# Side-chain changes in a nanobody designed against an HPt domain-containing protein

The target is an HPt domain-containing protein from unclassified Ignavibacteriota.

Target sequence: MQLPNDPFVLELLPEFIEDWIVKLNTEYIEFKAKKDLESMYRLAHTMKGSSYQFGFADLGDIGVEMMAQVKSDDWDGLEQNKEKFRIRLLEIQDFLSQNS

Starting nanobody, numbered sequentially along the chain: QVQLVETGGGLVQPGGSLRLSCAASGFTFSDYVAGWARQVPGKGLEWVSYITRSGNTHYQDSVKGRFTISRDNAKSTVYLQMNSLKPEDTAVYYCATLGLDKDYGMLRRSWGQGTQVTVSS

Predicted structure:
């Protein structure tokens, strides 16, 4: 698994993971239930930007796909990508706990 | 507005000491990792030292035992005590902070303007 090279970024990684797990269990669910496309788009945009900042291109690419899915009103695709993102976060979290 | 201001640089002979200070304003300093990078003439920017939000310290190998980083969250200030200075420590030293903005979920990185340290006979 490739971790960030920047030690400042690496120090913040556990908090990034935990914060996103919470957002997926709160904000995402709320925006989906309300069909709030504007808020969902902003969430996906933040997912893209913050994931690239942490050096996880695969996570950032999921955010890009979700932004497109919001624009096409593709809620099933959004749910699939949200689950991919969550699974990947849990894999990184598990790796950190085994290698700390 | 976010601002980092370095002080304490100057000219010193080999073996001498300097203490750098970096005063932060415009954000909650205690929530940020803080540290120092340096720009050595003819080379790229390199990390020197950083201190975590909980106070754990880290150093590049070439400065271990000579440099000490500390922070005073009440004064929003990070310090670098530089002892046993060598000519190869000559550089512009930049203060840096990095934090995760809870409201937006994005990293926020800030840099100071730099302070010159010159170690020469």
């Amino acid at each position: 698994m490739q971790l960030p090279n920047d030690p400042f970024v690496l120090e913040l990684l556990p908090e990034f993971i935990e914060d996103w797990i919470v957002k997926l269990n709160t904000e995402y669910i709320e925006f989906k239930a309300k069909k709030d496309l504007e808020s969902m788009y902003r969430l996906a945009h933040t997912m893209k930007g913050s994931s690239y900042q942490f050096g996880f291109a695969d996570l950032g690419d999921i955010g890009v796909e979700m932004m497109a899915q919001v624009k096409s009103d593709d809620w099933d695709g959004l749910e699939q990508n949200k689950e991919k993102f969550r699974i990947r976060l849990l894999e990184i979290q598990d790796f950190l706990s085994q290698n700390s | 507005q976010v601002q980092l201001v370095e002080t304490g640089g100057g000219l010193v002979q080999p073996g001498g000491s300097l203490r750098l200070s970096c005063a932060a304003s415009g954000f909650t300093f205690s929530d940020y990792v803080a540290g120092w990078a340096r720009q050595v003439p003819g080379k790229g920017l390199e990390w020197v030292s950083y201190i975590t939000r909980s106070g754990n310290t880290h150093y590049q190998d070439s400065v271990k035992g000579r440099f000490t980083i500390s922070r005073d969250n009440a004064k929003s200030t990070v310090y670098l005590q530089m002892n046993s200075l060598k000519p190869e420590d000559t550089a512009v030293y930049y203060c840096a902070t990095l934090g995760l903005d809870k409201d937006y979920g994005m990293l926020r990185r800030s840099w100071g303007q730099g302070t010159q340290v010159t170690v020469s006979s």

All structures and binding changes described here are computed predictions, not measurements.

## CDR3 against the target helices

Round 1 tests M106K in CDR3. Following this change, the binder is predicted to bind more weakly. Its Met106 packs against target Thr46, Gly49, Ser50 and Gln53, whereas lysine only grazes the last two. A charged tip probably suits this uncharged patch less well, despite a new backbone hydrogen bond from binder Gly105 to target Ser50. The starting sequence remains the working design.

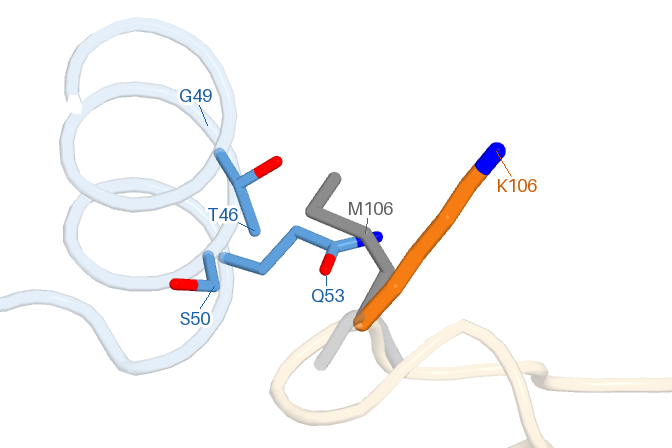
M106K near target Thr46, Gly49, Ser50 and Gln53, with the old side chain gray, the new one orange and target residues blue. Each close-up shows one of several predicted models, with close polar atoms joined by dashes; the text counts only contacts that most of the models share.

Round 2 tests L100Y, also in CDR3, and the result is improved predicted binding. Tyrosine keeps leucine's packing against target Glu15, Phe16 and Phe54 and extends to Asp19, with which it forms a hydrogen bond. A ring with a hydroxyl tip plausibly fits this nonpolar surface and its acidic edge. Binder Lys102 gains a backbone hydrogen bond to target Lys23, while binder Met106 loses packing. L100Y is carried forward.

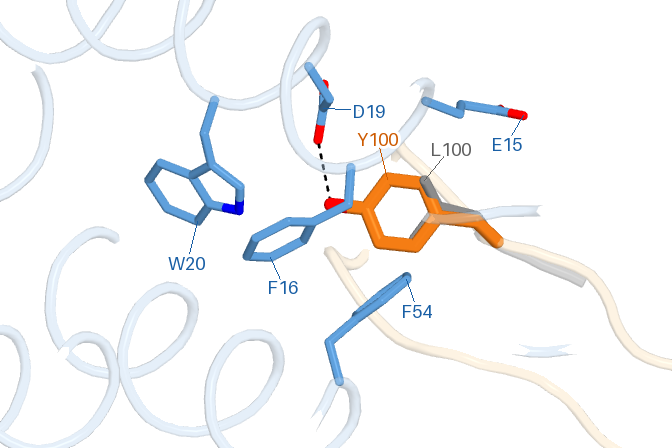
L100Y with target Glu15, Phe16, Asp19, Trp20 and Phe54.

## CDR2 and binder position 106

Round 3 combines Y50W in CDR2 with M106H. With Y50W+M106H, modelled binding improves. Tryptophan covers target Pro7 and Phe8 as tyrosine does, but offers a broader ring system. Histidine, like the methionine it replaces, makes only marginal contact with target Gln53. Binder His58 gains a hydrogen bond to target Glu11. This round alone cannot separate the two changes, and both enter the working design.

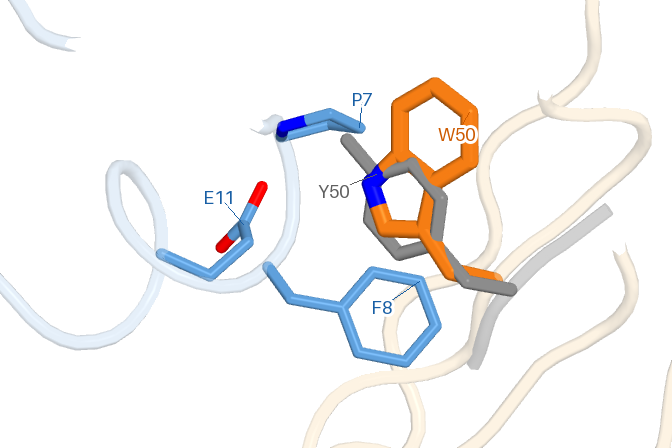
Y50W with target Pro7, Phe8 and Glu11.

Round 4 restores methionine through H106M, after which the binder is expected to bind more strongly. Both side chains just brush target Gln53, and the bond from binder His58 to target Glu11 disappears, so the contacts do not explain the gain. Met106 is kept. The working design now differs from that of round 2 only by Y50W, which identifies tryptophan as beneficial in its own right.

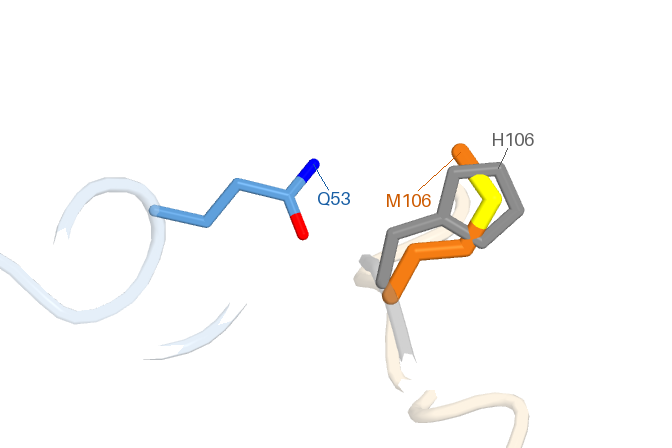
H106M beside target Gln53.

## The surface around target Asp6 and Phe8

Round 5 tests V33I in CDR1, and the outcome is much poorer predicted binding. Isoleucine meets the same target residues as valine: Phe8, Glu11 and Leu12. However, binder Trp47 loses its packing on target Pro7, and binder Ala96 on Phe8. The extra methyl group may push a closely fitted surface out of position, a cost that added contacts at binder Gly105 and Met106 do not offset. Val33 stays.

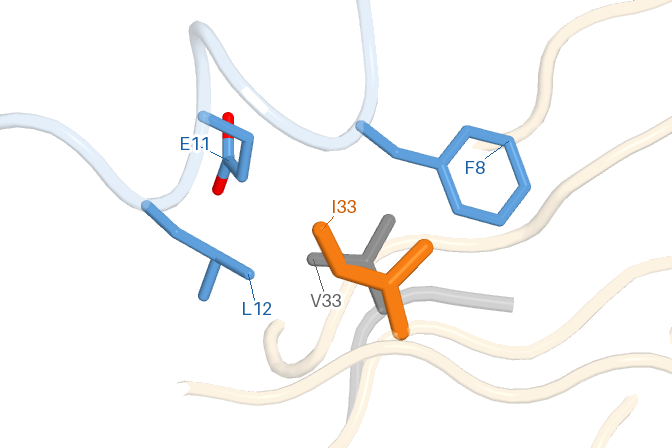
V33I with target Phe8, Glu11 and Leu12.

Round 6 tests R109Q in CDR3. With this change, computed binding weakens sharply. Binder Arg109 forms a salt bridge with Asp6, in a target loop, whereas neutral glutamine loses that pairing and only skims target Leu3. Binder Ala96 also comes away from target Phe8. The charge pair probably helps anchor this end of the interface, and arginine is retained.

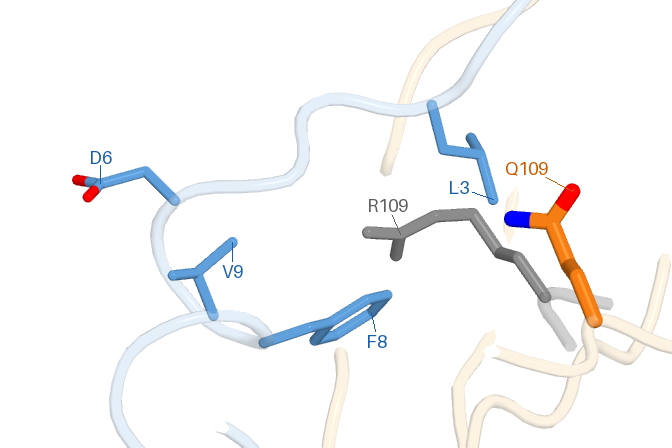
R109Q with target Leu3, Asp6, Phe8 and Val9.

Round 7 pairs two CDR3 changes. Following Y104F+R109F, the binder is predicted to bind far more weakly. Binder position 104 hardly reaches target Thr46 with either ring. Phe109 packs on target Leu3 but cannot form the Asp6 salt bridge, and binder Val33, Ala96 and Leu98 lose packing on target Leu12, Phe8 and Val9, respectively. The missing bridge is a likely cause given round 6, although Y104F may contribute. Neither change is kept.

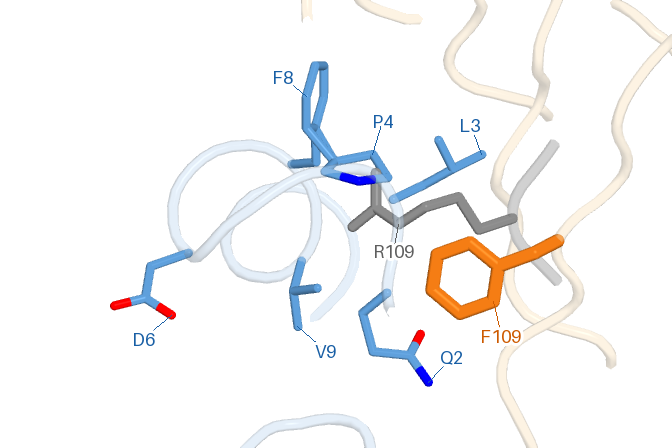
R109F with target Gln2, Leu3, Pro4, Asp6, Phe8 and Val9.

## The base of CDR3

Round 8 tests L98Y, which gives much poorer modelled binding. Binder Leu98 sits against a nonpolar cluster of target Phe8, Val9 and Leu12. Tyrosine keeps Phe8 and Val9 and gains a hydrogen bond to target Asp6, but gives up Leu12, while binder Ala96 loses Phe8. A branched aliphatic side chain appears to fit this cluster better than a long, flat ring. Leu98 remains.

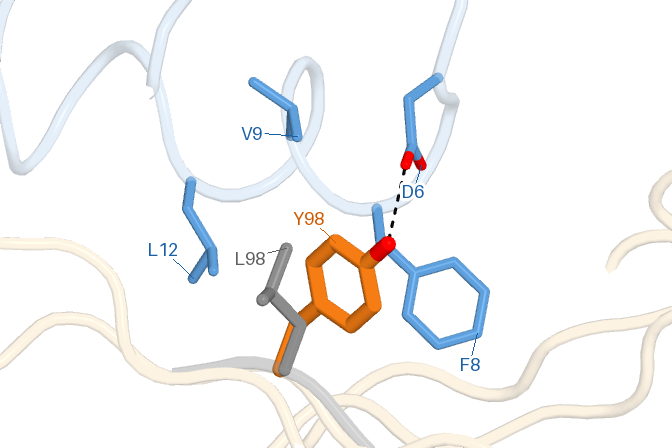
L98Y with target Asp6, Phe8, Val9 and Leu12.

Round 9 tests G99R. With arginine here, predicted binding holds roughly steady. Like glycine, it has only a faint contact with target Leu12, and no contacts are gained or lost elsewhere. The position seems to have room for a long side chain, though this one finds no partner. The working design keeps glycine.

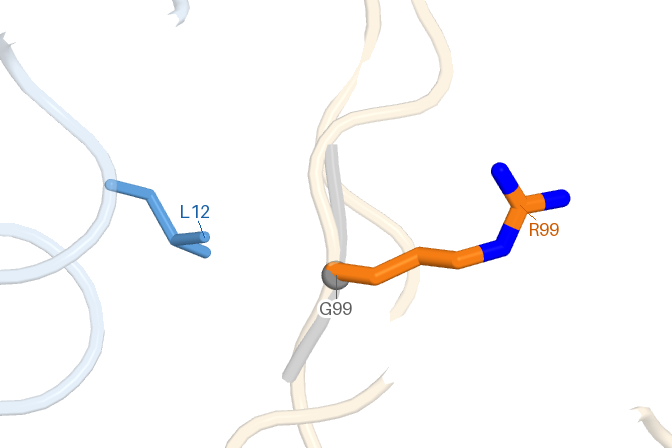
G99R beside target Leu12.

Round 10 tests T97G, after which the binder is expected to bind far more weakly. Neither threonine nor glycine makes much contact with target Phe8, and the binder actually gains contacts farther along CDR3, so the contacts do not account for the loss. One possibility is that threonine supports the base of the loop and glycine leaves it too flexible. Thr97 is retained.

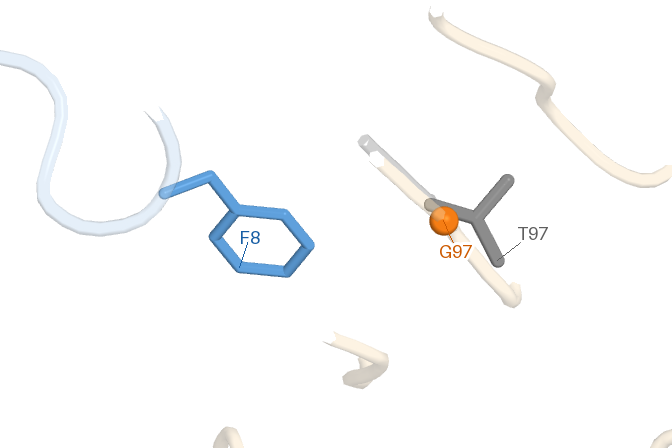
T97G beside target Phe8.

## CDR2 over target Pro7 and Phe8

Round 11 tests W50S, and the result is a large loss of predicted binding. Binder Trp50 lies across target Pro7 and Phe8, while the small, polar serine reaches only Phe8. Together with the advantage of tryptophan over tyrosine, this suggests that the site rewards a broad aromatic face. Trp50 stays.

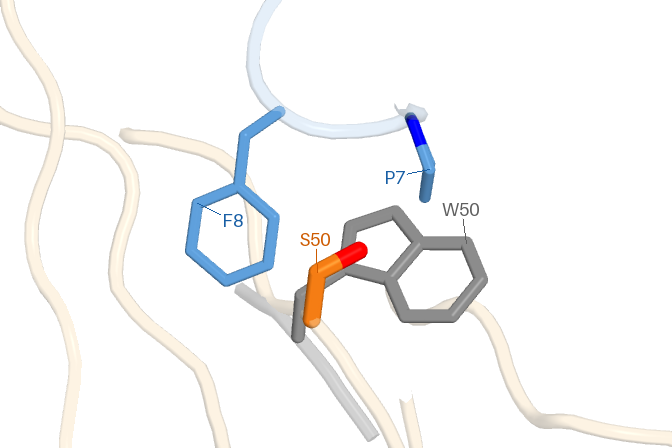
W50S with target Pro7 and Phe8.

## CDR3 and its neighbors along target Phe8 to Leu12

Round 12 tests G99P. With proline, computed binding weakens greatly. Glycine only brushes target Leu12, and the proline variant cannot be placed reliably on the target, so its contacts are uncertain. Since arginine is tolerated here, size is an unlikely explanation. Proline's restricted backbone and missing amide hydrogen may instead distort the loop. The change is discarded.

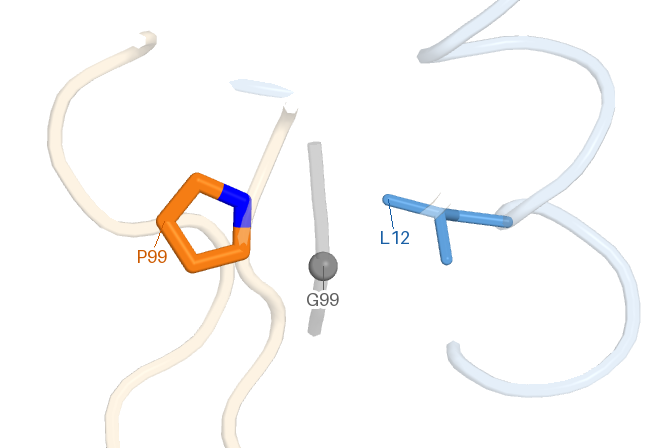
G99P near target Leu12.

Round 13 combines G35S in CDR1 with L98F in CDR3. Following G35S+L98F, the binder is predicted to bind far more weakly. Serine packs on target Phe8, which glycine scarcely reaches, but Phe98 keeps only Phe8 and loses target Val9 and Leu12. Binder Val33, Trp47 and Ala96 lose packing too. This echoes the poor fit of a ring in round 8, though crowding by serine cannot be excluded. Both changes are dropped.

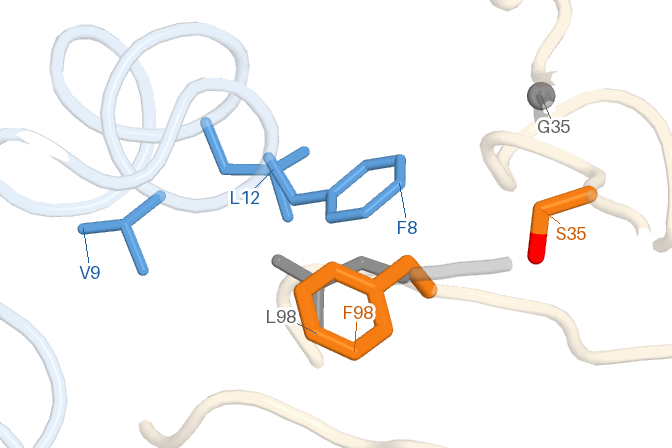
G35S+L98F with target Phe8, Val9 and Leu12.

Round 14 tests G99K, which yields improved modelled binding. Lysine, like glycine, is barely in contact with target Leu12. The gains lie elsewhere, as binder framework residue Trp47 packs on target Asp6 and binder His58 regains its hydrogen bond to target Glu11. Any effect is probably indirect, and positive charge alone does not explain it, because arginine brings no benefit. G99K joins the working design.

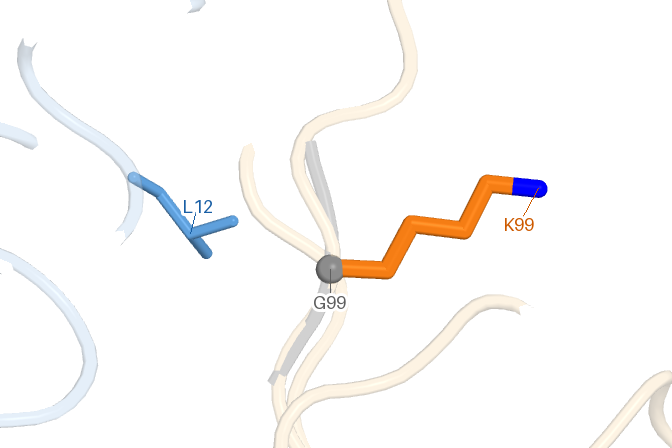
G99K beside target Leu12.

## Packing across CDR3, CDR2 and CDR1

Round 15 changes both ends of CDR3. With A96V+L107M, predicted binding weakens markedly. Valine packs on target Phe8, as alanine does. Methionine keeps leucine's contacts with target Val9, Gln53 and Phe54, including the backbone hydrogen bond to Gln53, and adds Leu12. Meanwhile, binder Val33 loses target Leu12, and binder His58 loses its bond to target Glu11. Either replacement could disturb a snug fit, and neither is kept.

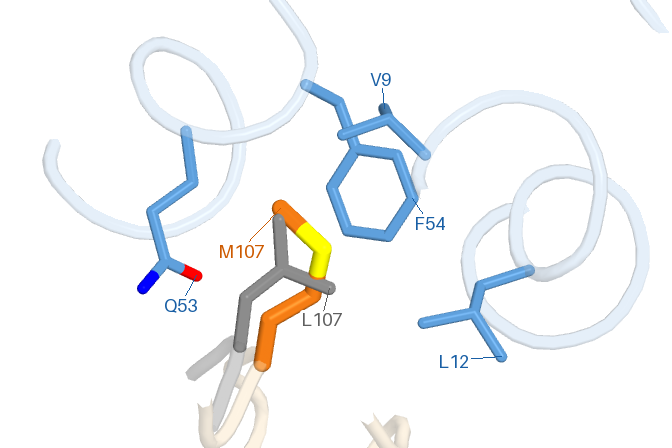
L107M with target Val9, Leu12, Gln53 and Phe54.

Round 16 returns two positions to their starting residues. Following W50Y+Y100L, the binder is expected to bind far more weakly. Tyr50 still packs on target Pro7, Phe8 and Glu11 but lacks the hydrogen bond that Trp50 now makes to Glu11. Leu100 loses tyrosine's hydrogen bonds to target Asp19 and Trp20. A salt bridge from binder Lys102 to target Glu15 does not compensate. The loss agrees with the earlier gains at both positions, so Trp50 and Tyr100 remain.

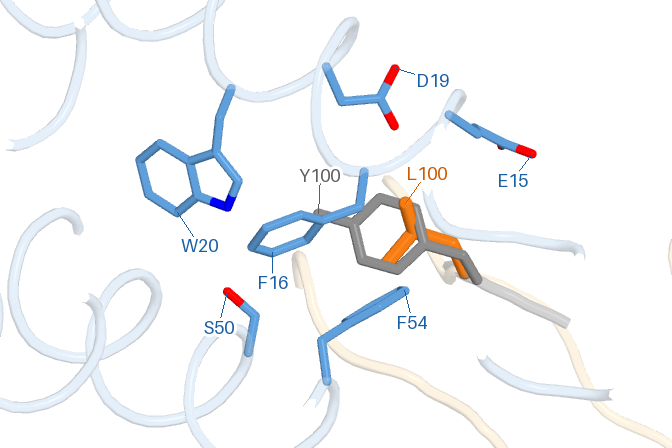
Y100L with target Glu15, Phe16, Asp19, Trp20, Ser50 and Phe54.

Round 17 tests V33Y+W50Y, and the outcome is much poorer computed binding. Tyr33 packs on target Glu11 and Leu12 but loses valine's contact with Phe8, as does binder Ala96. Tyr50 keeps tryptophan's partners, here including the hydrogen bond to target Glu11. The changes cannot be separated, but the result fits earlier signs that position 33 has little spare room and position 50 prefers tryptophan. Both are discarded.

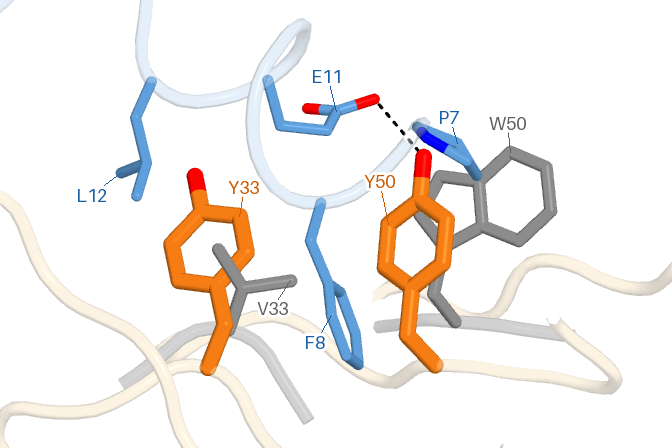
V33Y+W50Y with target Pro7, Phe8, Glu11 and Leu12.

## What the target favors in a binder

The best design is that of round 14, carrying Y50W+G99K+L100Y. It is predicted to bind far more strongly than the starting nanobody, and its interface is modelled with confidence.

Final sequence: QVQLVETGGGLVQPGGSLRLSCAASGFTFSDYVAGWARQVPGKGLEWVSWITRSGNTHYQDSVKGRFTISRDNAKSTVYLQMNSLKPEDTAVYYCATLKYDKDYGMLRRSWGQGTQVTVSS

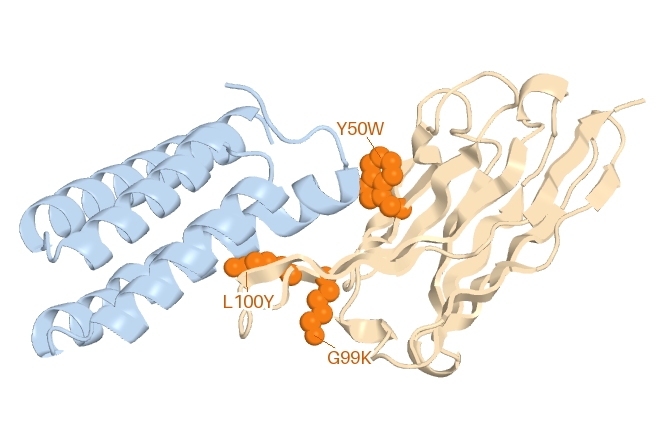
The final complex, with the target pale blue, the binder pale orange and side chains that differ from the start as orange spheres.

The predictions favor a close nonpolar fit around target Pro7, Phe8, Val9 and Leu12. The binder supplies broad aromatic surfaces at Trp47 and Trp50 and compact aliphatic side chains at Val33, Ala96 and Leu98. Its Leu107 spans target Val9, Gln53 and Phe54, while Tyr100 combines packing on target Phe16 and Phe54 with hydrogen bonds to Asp19 and Trp20.

The target's acidic residues are best met by positive charges or hydrogen-bond donors. Binder Arg109 pairs with Asp6, the untested Arg53 pairs with Glu15, and Trp50 and His58 bond to Glu11. The predictions also prefer binder Thr97, Lys99 and Met106, although their limited direct contact leaves the reasons uncertain.

They argue against extra bulk at binder position 33, rings at 98, a small side chain at 50, glycine at 97, proline at 99, lysine or histidine at 106, and loss of the charge at 109. Contacts added near target Ser50 recur in weaker variants and appear to be a poor substitute for the fit around Phe8 and the salt bridge to Asp6.